Recognition of a bacterial BolA family regulator by an antibody Fv

A valine on a helix, set between an arginine and a glutamate, forms a hydrophobic spot in an otherwise largely polar site. It belongs to the target, a bacterial BolA family transcriptional regulator. All structures and binding outcomes here are model predictions, and experiments might show something different.

Target sequence: MYREPRGSVTRAGVNPEEMQKRIETAIPGASARVEGADRHFSAVVVAPAFEGRTRVEQHQMIYALFREEMASEEVHALALRTCTPAEREKETQNVAGHP

Starting Fv: VH: DVQLQESGPSLVKPSQTLSLTCSVTGDSITNFGYSWIRKFPGNRLEYMGFVFANGDIQYNPSLKSRISITRDTSKNQYYLDLNSVTTEDTATYYCANLNGRYWGQGTLVTVSA VL: DIVLTQSPATLSVTPGNSVSLSCRASQSVGKDLHWYQQKSHESPRLLIKYADTLESGIPSRFSGSGSGTDFTLSINSVETEDFGMYFCQQDSTLPLTFGGGTKLEIK

Computed backbone of the complex, before any changes:
Amino acid sequence: MYREPRGSVTRAGVNPEEMQKRIETAIPGASARVEGADRHFSAVVVAPAFEGRTRVEQHQMIYALFREEMASEEVHALALRTCTPAEREKETQNVAGHP
Amino acid sequence: DVQLQESGPSLVKPSQTLSLTCSVTGDSITNFGYSWIRKFPGNRLEYMGFVFANGDIQYNPSLKSRISITRDTSKNQYYLDLNSVTTEDTATYYCANLNGRYWGQGTLVTVSA
Amino acid sequence: DIVLTQSPATLSVTPGNSVSLSCRASQSVGKDLHWYQQKSHESPRLLIKYADTLESGIPSRFSGSGSGTDFTLSINSVETEDFGMYFCQQDSTLPLTFGGGTKLEIK
């Protein structure tokens, strides 16, 4: 809620917590975890909305949410890992099933 | 369940614009990405470009100065325009969804004087 | 652009024998490599996605392996309906690219 101003500007919506909120609001059923600072971020996003979509499509759905910030360089880099809930569950089961 | 069909002329003269339509049934083109792909004589496939579900477009840089992909969501169709064609553009043209599960039957376009 | 090099260009096989088709990428594509079959007078058909995941409805005699730059499509006990062209395709890096194809033909 409360935000500390820094030097010239820290814009609202350009920090991991606000980026996570934007992703989860815009992509139905999405669970996002965002890390980073200094215009360099990474995100892991799990969403049922990714079903039937290619990696390129899944990533574009997220990049489109930050088009202005990427153009202004407030987001210089955004590394993405995306998967469906089924892919996440299968990944966990495979690890557990191979001692 | 999802079906794609290409339509357009089978013969185009050099320097003209090749225009194709892909008609999609069984799902809305706003739900997934859709692409244009062509197969040259000699069996080489080239990915020409695609439109994302939100309408954003990506083109193969090799075609960027000559290609246009557009869509009409009310007709559930998307389109290819390729300008300034030469005989080297003779190919079978396919529309497909981006994940490659559904393809049209393909349409042969010959570029000849 | 990522160049996908398929070898051999043509593979002649007697039905019942097993074959392997190679696809090599000019730089790493991770596991973002897919395999298509195209029989005469048909549209391409997705066989294998993400290097090793069999597409629904594809016979289990097809399998894929590899990651990074070296990939293999294997066909156990080739059947007569398997003859045709085989293409690899990457979607790791734009533009999306296809390999040059391998023609599988009857010996």

The prefixes H: and L: mark the binder's heavy and light chains, and unprefixed residues belong to the target. Numbering is sequential along each chain and follows no antibody scheme.

In the starting design, the first running best, H:Phe50, H:Phe52 and L:Leu94 gather around Val56. Glu57 lies against H:Phe52 and H:Leu98 and hydrogen-bonds to the backbone of H:Gly33. On one flank, H:Asn54 and H:Asp56 hydrogen-bond to Gln60, and H:Asp56 pairs with Arg67. On the other, H:Asn31, H:Phe32 and H:Asn99 meet the loop carrying Gly52 and Arg53.

Candidate 1. Computationally, the binder carrying H:D56E and H:N99M binds unfavorably compared with the running best. Before mutation, H:Asp56 engages Gln60 and Arg67, while H:Asn99 in CDR-H3 hydrogen-bonds to the Gly52 backbone. Glutamate keeps the charge on a longer arm, and methionine gives up the amide. The variant cannot be placed reliably on the target, so no new contacts explain the decline.

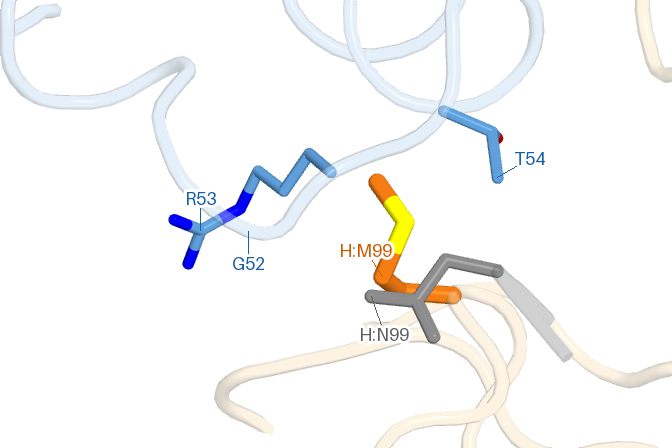
H:N99M is shown near Gly52, Arg53 and Thr54, with the old side chain gray, the new one orange and target residues blue. These views use one predicted model apiece and draw its polar contacts as dashes; the text goes by what most predictions agree on, which may be fewer bonds.

Candidate 2. The variant with H:L98F and L:Y50K is predicted to bind far less avidly than the running best. H:Leu98 rests against Glu57, and L:Tyr50 in CDR-L2 grazes Arg53, Thr54 and Arg55. No dependable pose emerges after mutation. The phenyl ring may crowd Glu57, or the lysine may be repelled by the arginines.

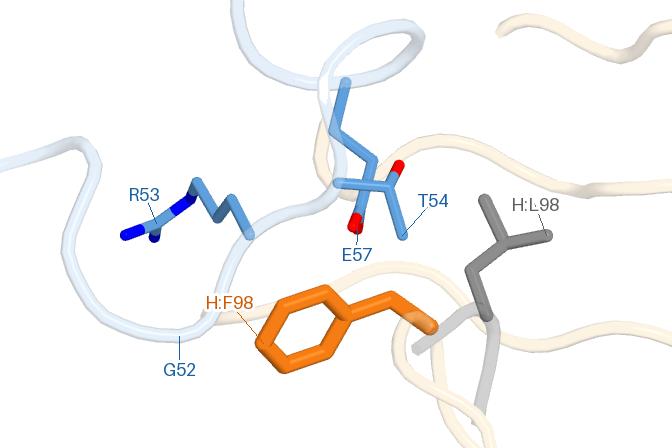
H:L98F is overlaid on the earlier pose, beside Gly52, Arg53, Thr54 and Glu57.

Candidate 3. Introduced into the binder, H:N54I and H:N99Q give a predicted affinity that is compromised. The asparagines' hydrogen bonds to Gln60 and Gly52 disappear as the Fv adopts a different pose, with H:Ile54 against Ala79 and H:Gln99 bonded to the Val34 backbone. The original polar contacts may therefore help set the orientation. The starting design stays.

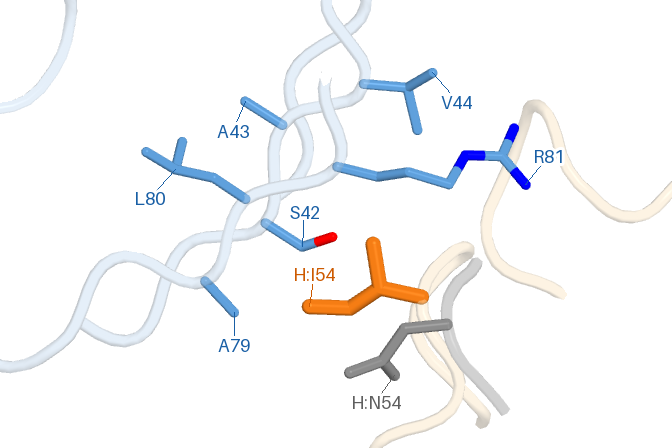
H:N54I appears near Val44, Ala79 and Leu80, with the old binder superposed on the new pose.

Candidate 4. Given H:F32H, H:D56E and L:K31S, the variant is expected to surpass the running best in binding the target. H:Glu56 in CDR-H2 preserves the hydrogen bond to Gln60 and the salt bridge with Arg67. In CDR-H1, H:His32 only brushes Gly52, Arg53 and Glu57, whereas phenylalanine lies against the first two. Neither L:Lys31 nor L:Ser31 makes a lasting contact. The contacts do not explain the gain, though shedding a positive charge may suit an arginine-rich site. All three mutations are carried forward.

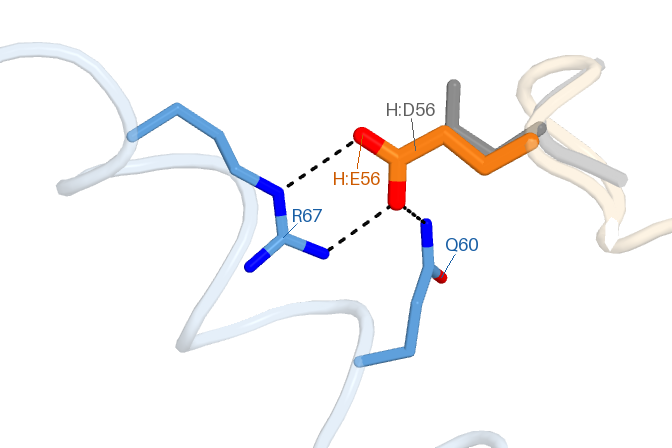
H:D56E is shown with Gln60 and Arg67.

Candidate 5. If H:H32K, H:F52K and L:Y50D were made, modelled binding would be severely compromised. H:His32 and L:Tyr50 touch the target lightly, but the H:Phe52 ring in CDR-H2 spans Val56, Glu57 and Gln60. The variant has no well-defined pose. Exchanging that broad face for a flexible, charged chain is a plausible cause, although the other mutations may contribute.

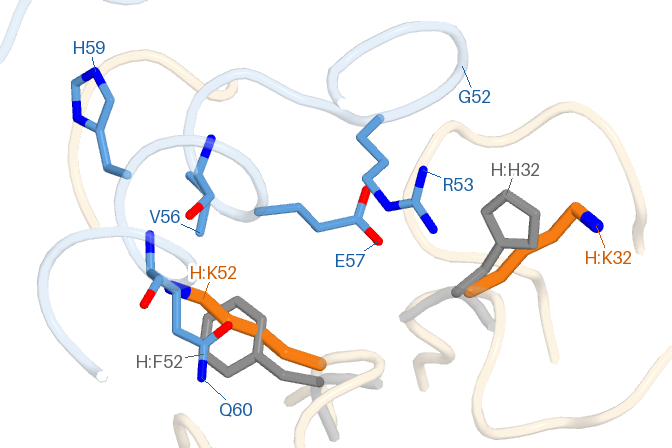
H:F52K and H:H32K are overlaid on the earlier pose, near Gly52, Arg53, Val56, Glu57 and Gln60.

Candidate 6. In the variant with H:F52T and H:L98V, predicted recognition of the target is much poorer than in the running best. Both original residues lie against Glu57, and both replacements are shorter and β-branched. They may leave the helix poorly covered, but the new geometry is too uncertain to confirm this.

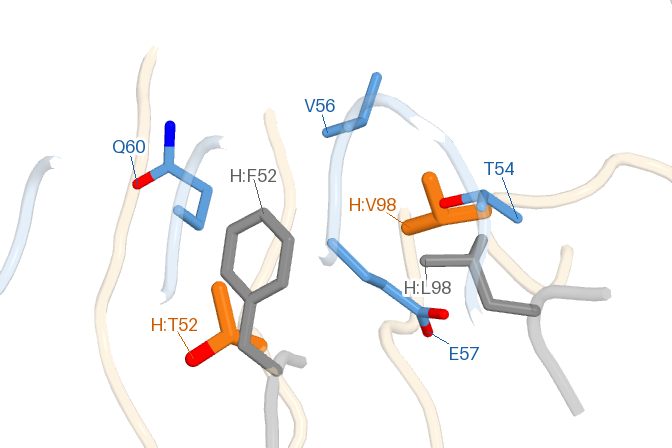
H:F52T and H:L98V are shown with Thr54, Val56, Glu57 and Gln60.

Candidate 7. Computationally, the binder carrying H:G33I and L:L94I binds very unfavorably compared with the running best. H:Gly33 bonds to Glu57 through its backbone, a close approach that a bulky side chain could obstruct. L:Leu94 in CDR-L3 meets Val56, and moving its branch point could spoil that fit. Without a trustworthy pose, both explanations remain open.

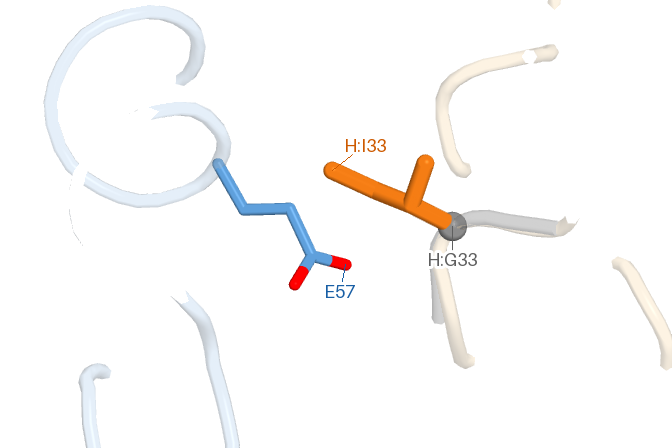
H:G33I is overlaid on the earlier pose, next to Glu57.

Candidate 8. The variant with H:F52R and H:L98Y is predicted to bind far less avidly than the running best. Arginine might seem a natural partner for Glu57, which both original residues touch, yet no reliable complex results. This stretch of helix appears to prefer fitted nonpolar surfaces despite its charge.

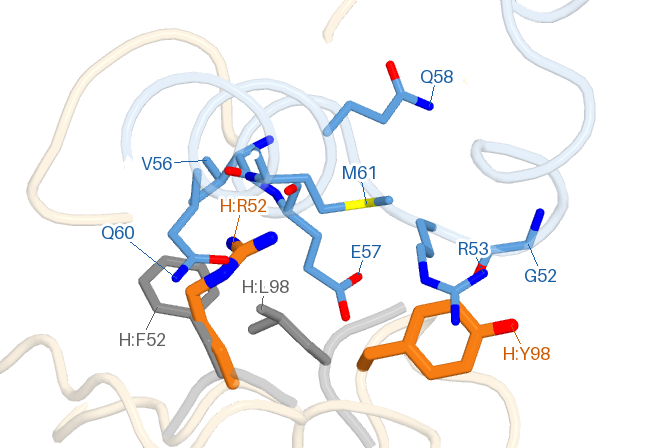
H:L98Y and H:F52R are overlaid on the earlier pose, around Arg53, Val56, Glu57 and Gln60.

Candidate 9. Introduced into the binder, H:H32F and H:N54D give a computed affinity that is roughly conserved. The restored phenylalanine again lies against Gly52 and Arg53, H:Asp54 retains the hydrogen bond to Gln60, and L:Asp52 gains a salt bridge with Lys90. These added contacts bring no clear net benefit, and neither mutation is kept.

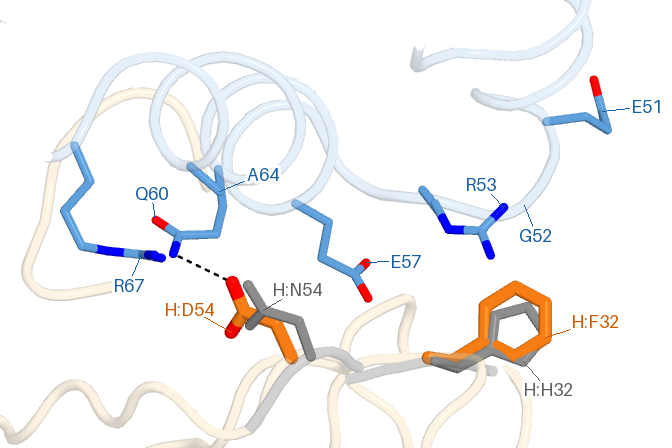
H:H32F and H:N54D are shown with Gly52, Arg53, Glu57, Gln60 and Arg67.

Candidate 10. Given H:F52K, H:N99Q and L:L96I, the variant is expected to fall far short of the running best in binding the target. The mutations remove the ring over the helix, lengthen the amide side chain that bonds to Gly52, and reshape a leucine that skims Val56. The new contacts are unresolved. Loss of H:Phe52, shared with candidates 5, 6 and 8, is the leading suspect.

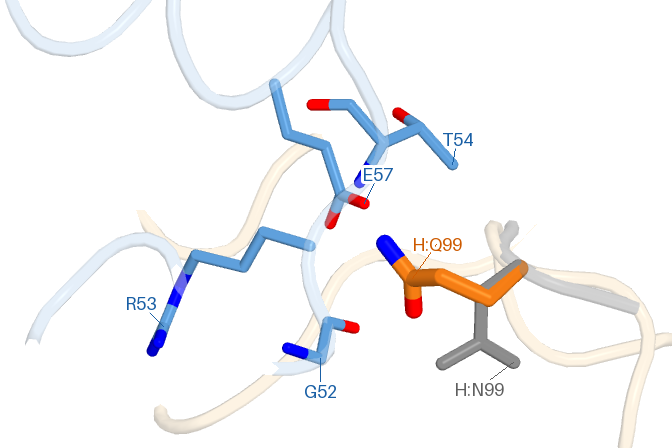
H:N99Q is overlaid on the earlier pose, beside Gly52, Arg53, Thr54 and Glu57.

Candidate 11. If H:L98F and L:Y50K were made in the present running best, predicted binding would be greatly compromised. The pair behaves as in candidate 2 and again yields no credible pose. The mutations adopted since then evidently do not offset the suspected crowding at Glu57 or repulsion near Arg53 and Arg55.

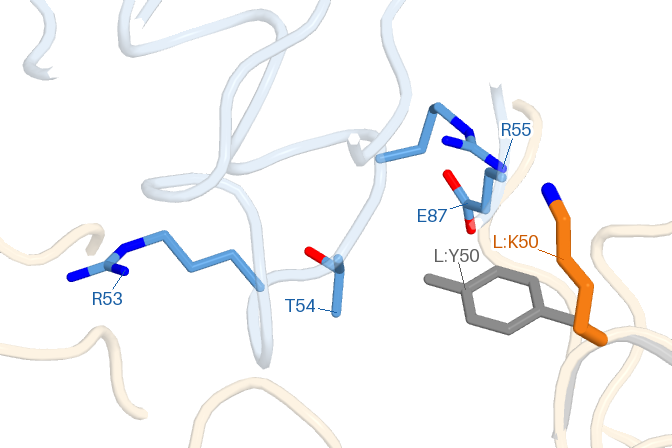
L:Y50K is overlaid on the earlier pose, near Arg53, Thr54, Arg55 and Glu87.

Candidate 12. In the variant with H:F52L, L:Y50F and L:L94I, modelled recognition is far poorer than in the running best. Two partners of Val56 change shape while staying hydrophobic, and the tyrosine beside Arg53, Thr54 and Arg55 loses its hydroxyl. Even these conservative changes leave the pose uncertain, which suggests that hydrophobicity alone is insufficient here.

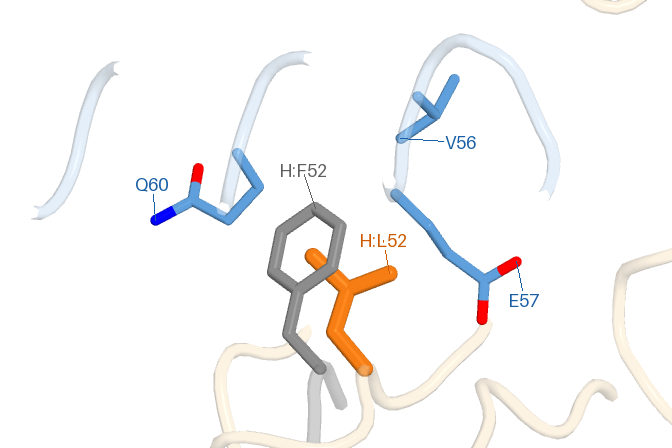
H:F52L is shown with Val56, Glu57 and Gln60.

Candidate 13. Computationally, the binder carrying H:F52K, H:L98H and L:L94W binds much less favorably than the running best. Nonpolar partners of Val56 and Glu57 give way to a charged chain, a polar ring and a bulky indole. No convincing pose remains, probably because both the shape and the polarity of the central surface change.

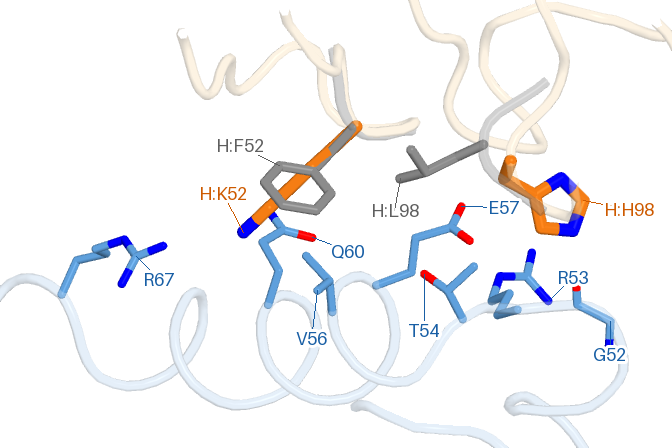
H:F52K and H:L98H are overlaid on the earlier pose, near Thr54, Val56, Glu57 and Gln60.

Candidate 14. The variant with H:N99M and L:L33V is predicted to bind more avidly than the running best. H:Met99 trades the hydrogen bond to Gly52 for packing along Gly52, Arg53 and Thr54. L:Val33 in CDR-L1, like the leucine before it, has no persistent target contact. Nearby, however, L:Asp32 now meets Arg55, L:Tyr50 bonds to the Arg53 backbone, and L:Asp52 pairs with Lys90. Since H:N99M also occurs in the less favorable candidate 1, its value may depend on context, perhaps on how the light-chain loops settle. Both mutations are carried forward.

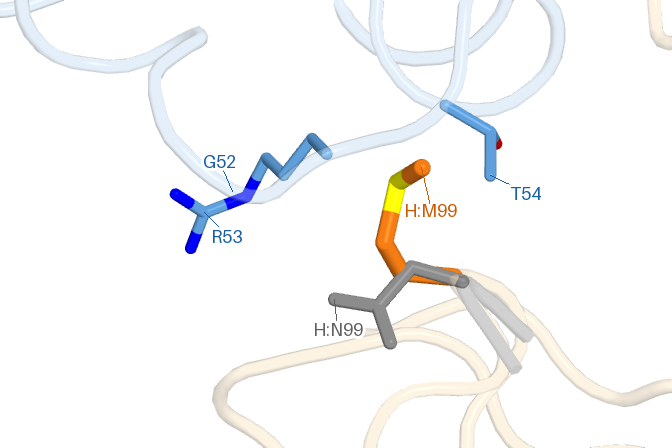
H:N99M is shown alongside Gly52, Arg53 and Thr54.

Candidate 15. Introduced into the binder, H:Q58Y and L:S92T give a predicted affinity that is improved. Neither position contacts the target steadily before or after mutation, so direct contacts do not account for the gain. An effect on the shape of CDR-H2 or CDR-L3, where they sit, is possible. Both are kept.

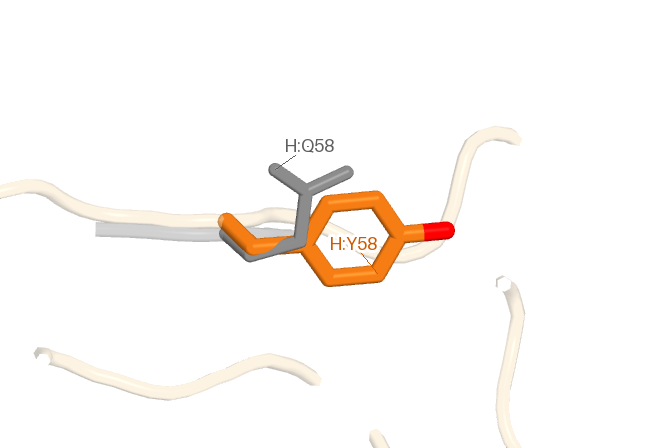
H:Q58Y is shown with no target residue near enough to draw.

Candidate 15 is the best design overall, and is predicted to bind far better than the start. It carries H:F32H, H:D56E, H:Q58Y, H:N99M, L:K31S, L:L33V and L:S92T.

Final Fv: VH: DVQLQESGPSLVKPSQTLSLTCSVTGDSITNHGYSWIRKFPGNRLEYMGFVFANGEIYYNPSLKSRISITRDTSKNQYYLDLNSVTTEDTATYYCANLMGRYWGQGTLVTVSA VL: DIVLTQSPATLSVTPGNSVSLSCRASQSVGSDVHWYQQKSHESPRLLIKYADTLESGIPSRFSGSGSGTDFTLSINSVETEDFGMYFCQQDTTLPLTFGGGTKLEIK

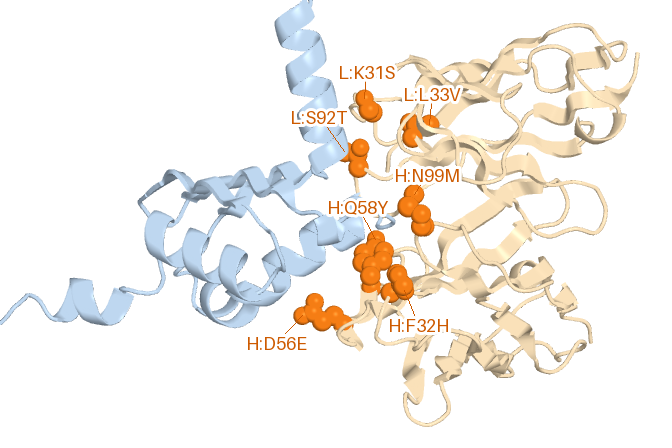
The final complex shows the target in pale blue and the binder in pale orange, with side chains that differ from the start as orange spheres.

At the center of this site, the predictions favor closely fitted nonpolar side chains: H:Phe50, H:Phe52 and L:Leu94 around Val56, and H:Leu98 against Glu57. The backbones of H:Gly33 and H:Asn31 add hydrogen bonds to Glu57 and Arg53, respectively, and in the final context a flexible H:Met99 covers the loop from Gly52 to Thr54.

Around this center, they favor acidic and hydrogen-bonding groups. H:Glu56 pairs with Arg67, L:Asp32 with Arg55, and L:Asp52 with Lys90. Gln60 bonds to H:Glu56 and to H:Asn54, where aspartate also seems tolerated. L:Tyr50 bonds to the backbone of Arg53 and Arg55, and L:Asp91 to that of Arg55 and Val56.

The predictions disfavor replacing H:Phe52, H:Leu98, L:Tyr50 or L:Leu94, even with similar residues, as well as adding bulk at H:Gly33 or bringing positive charge into the interface. Each of these changes is tested only alongside others, so the warning is firmest for H:Phe52 and H:Leu98, where varied replacements all accompany large predicted losses.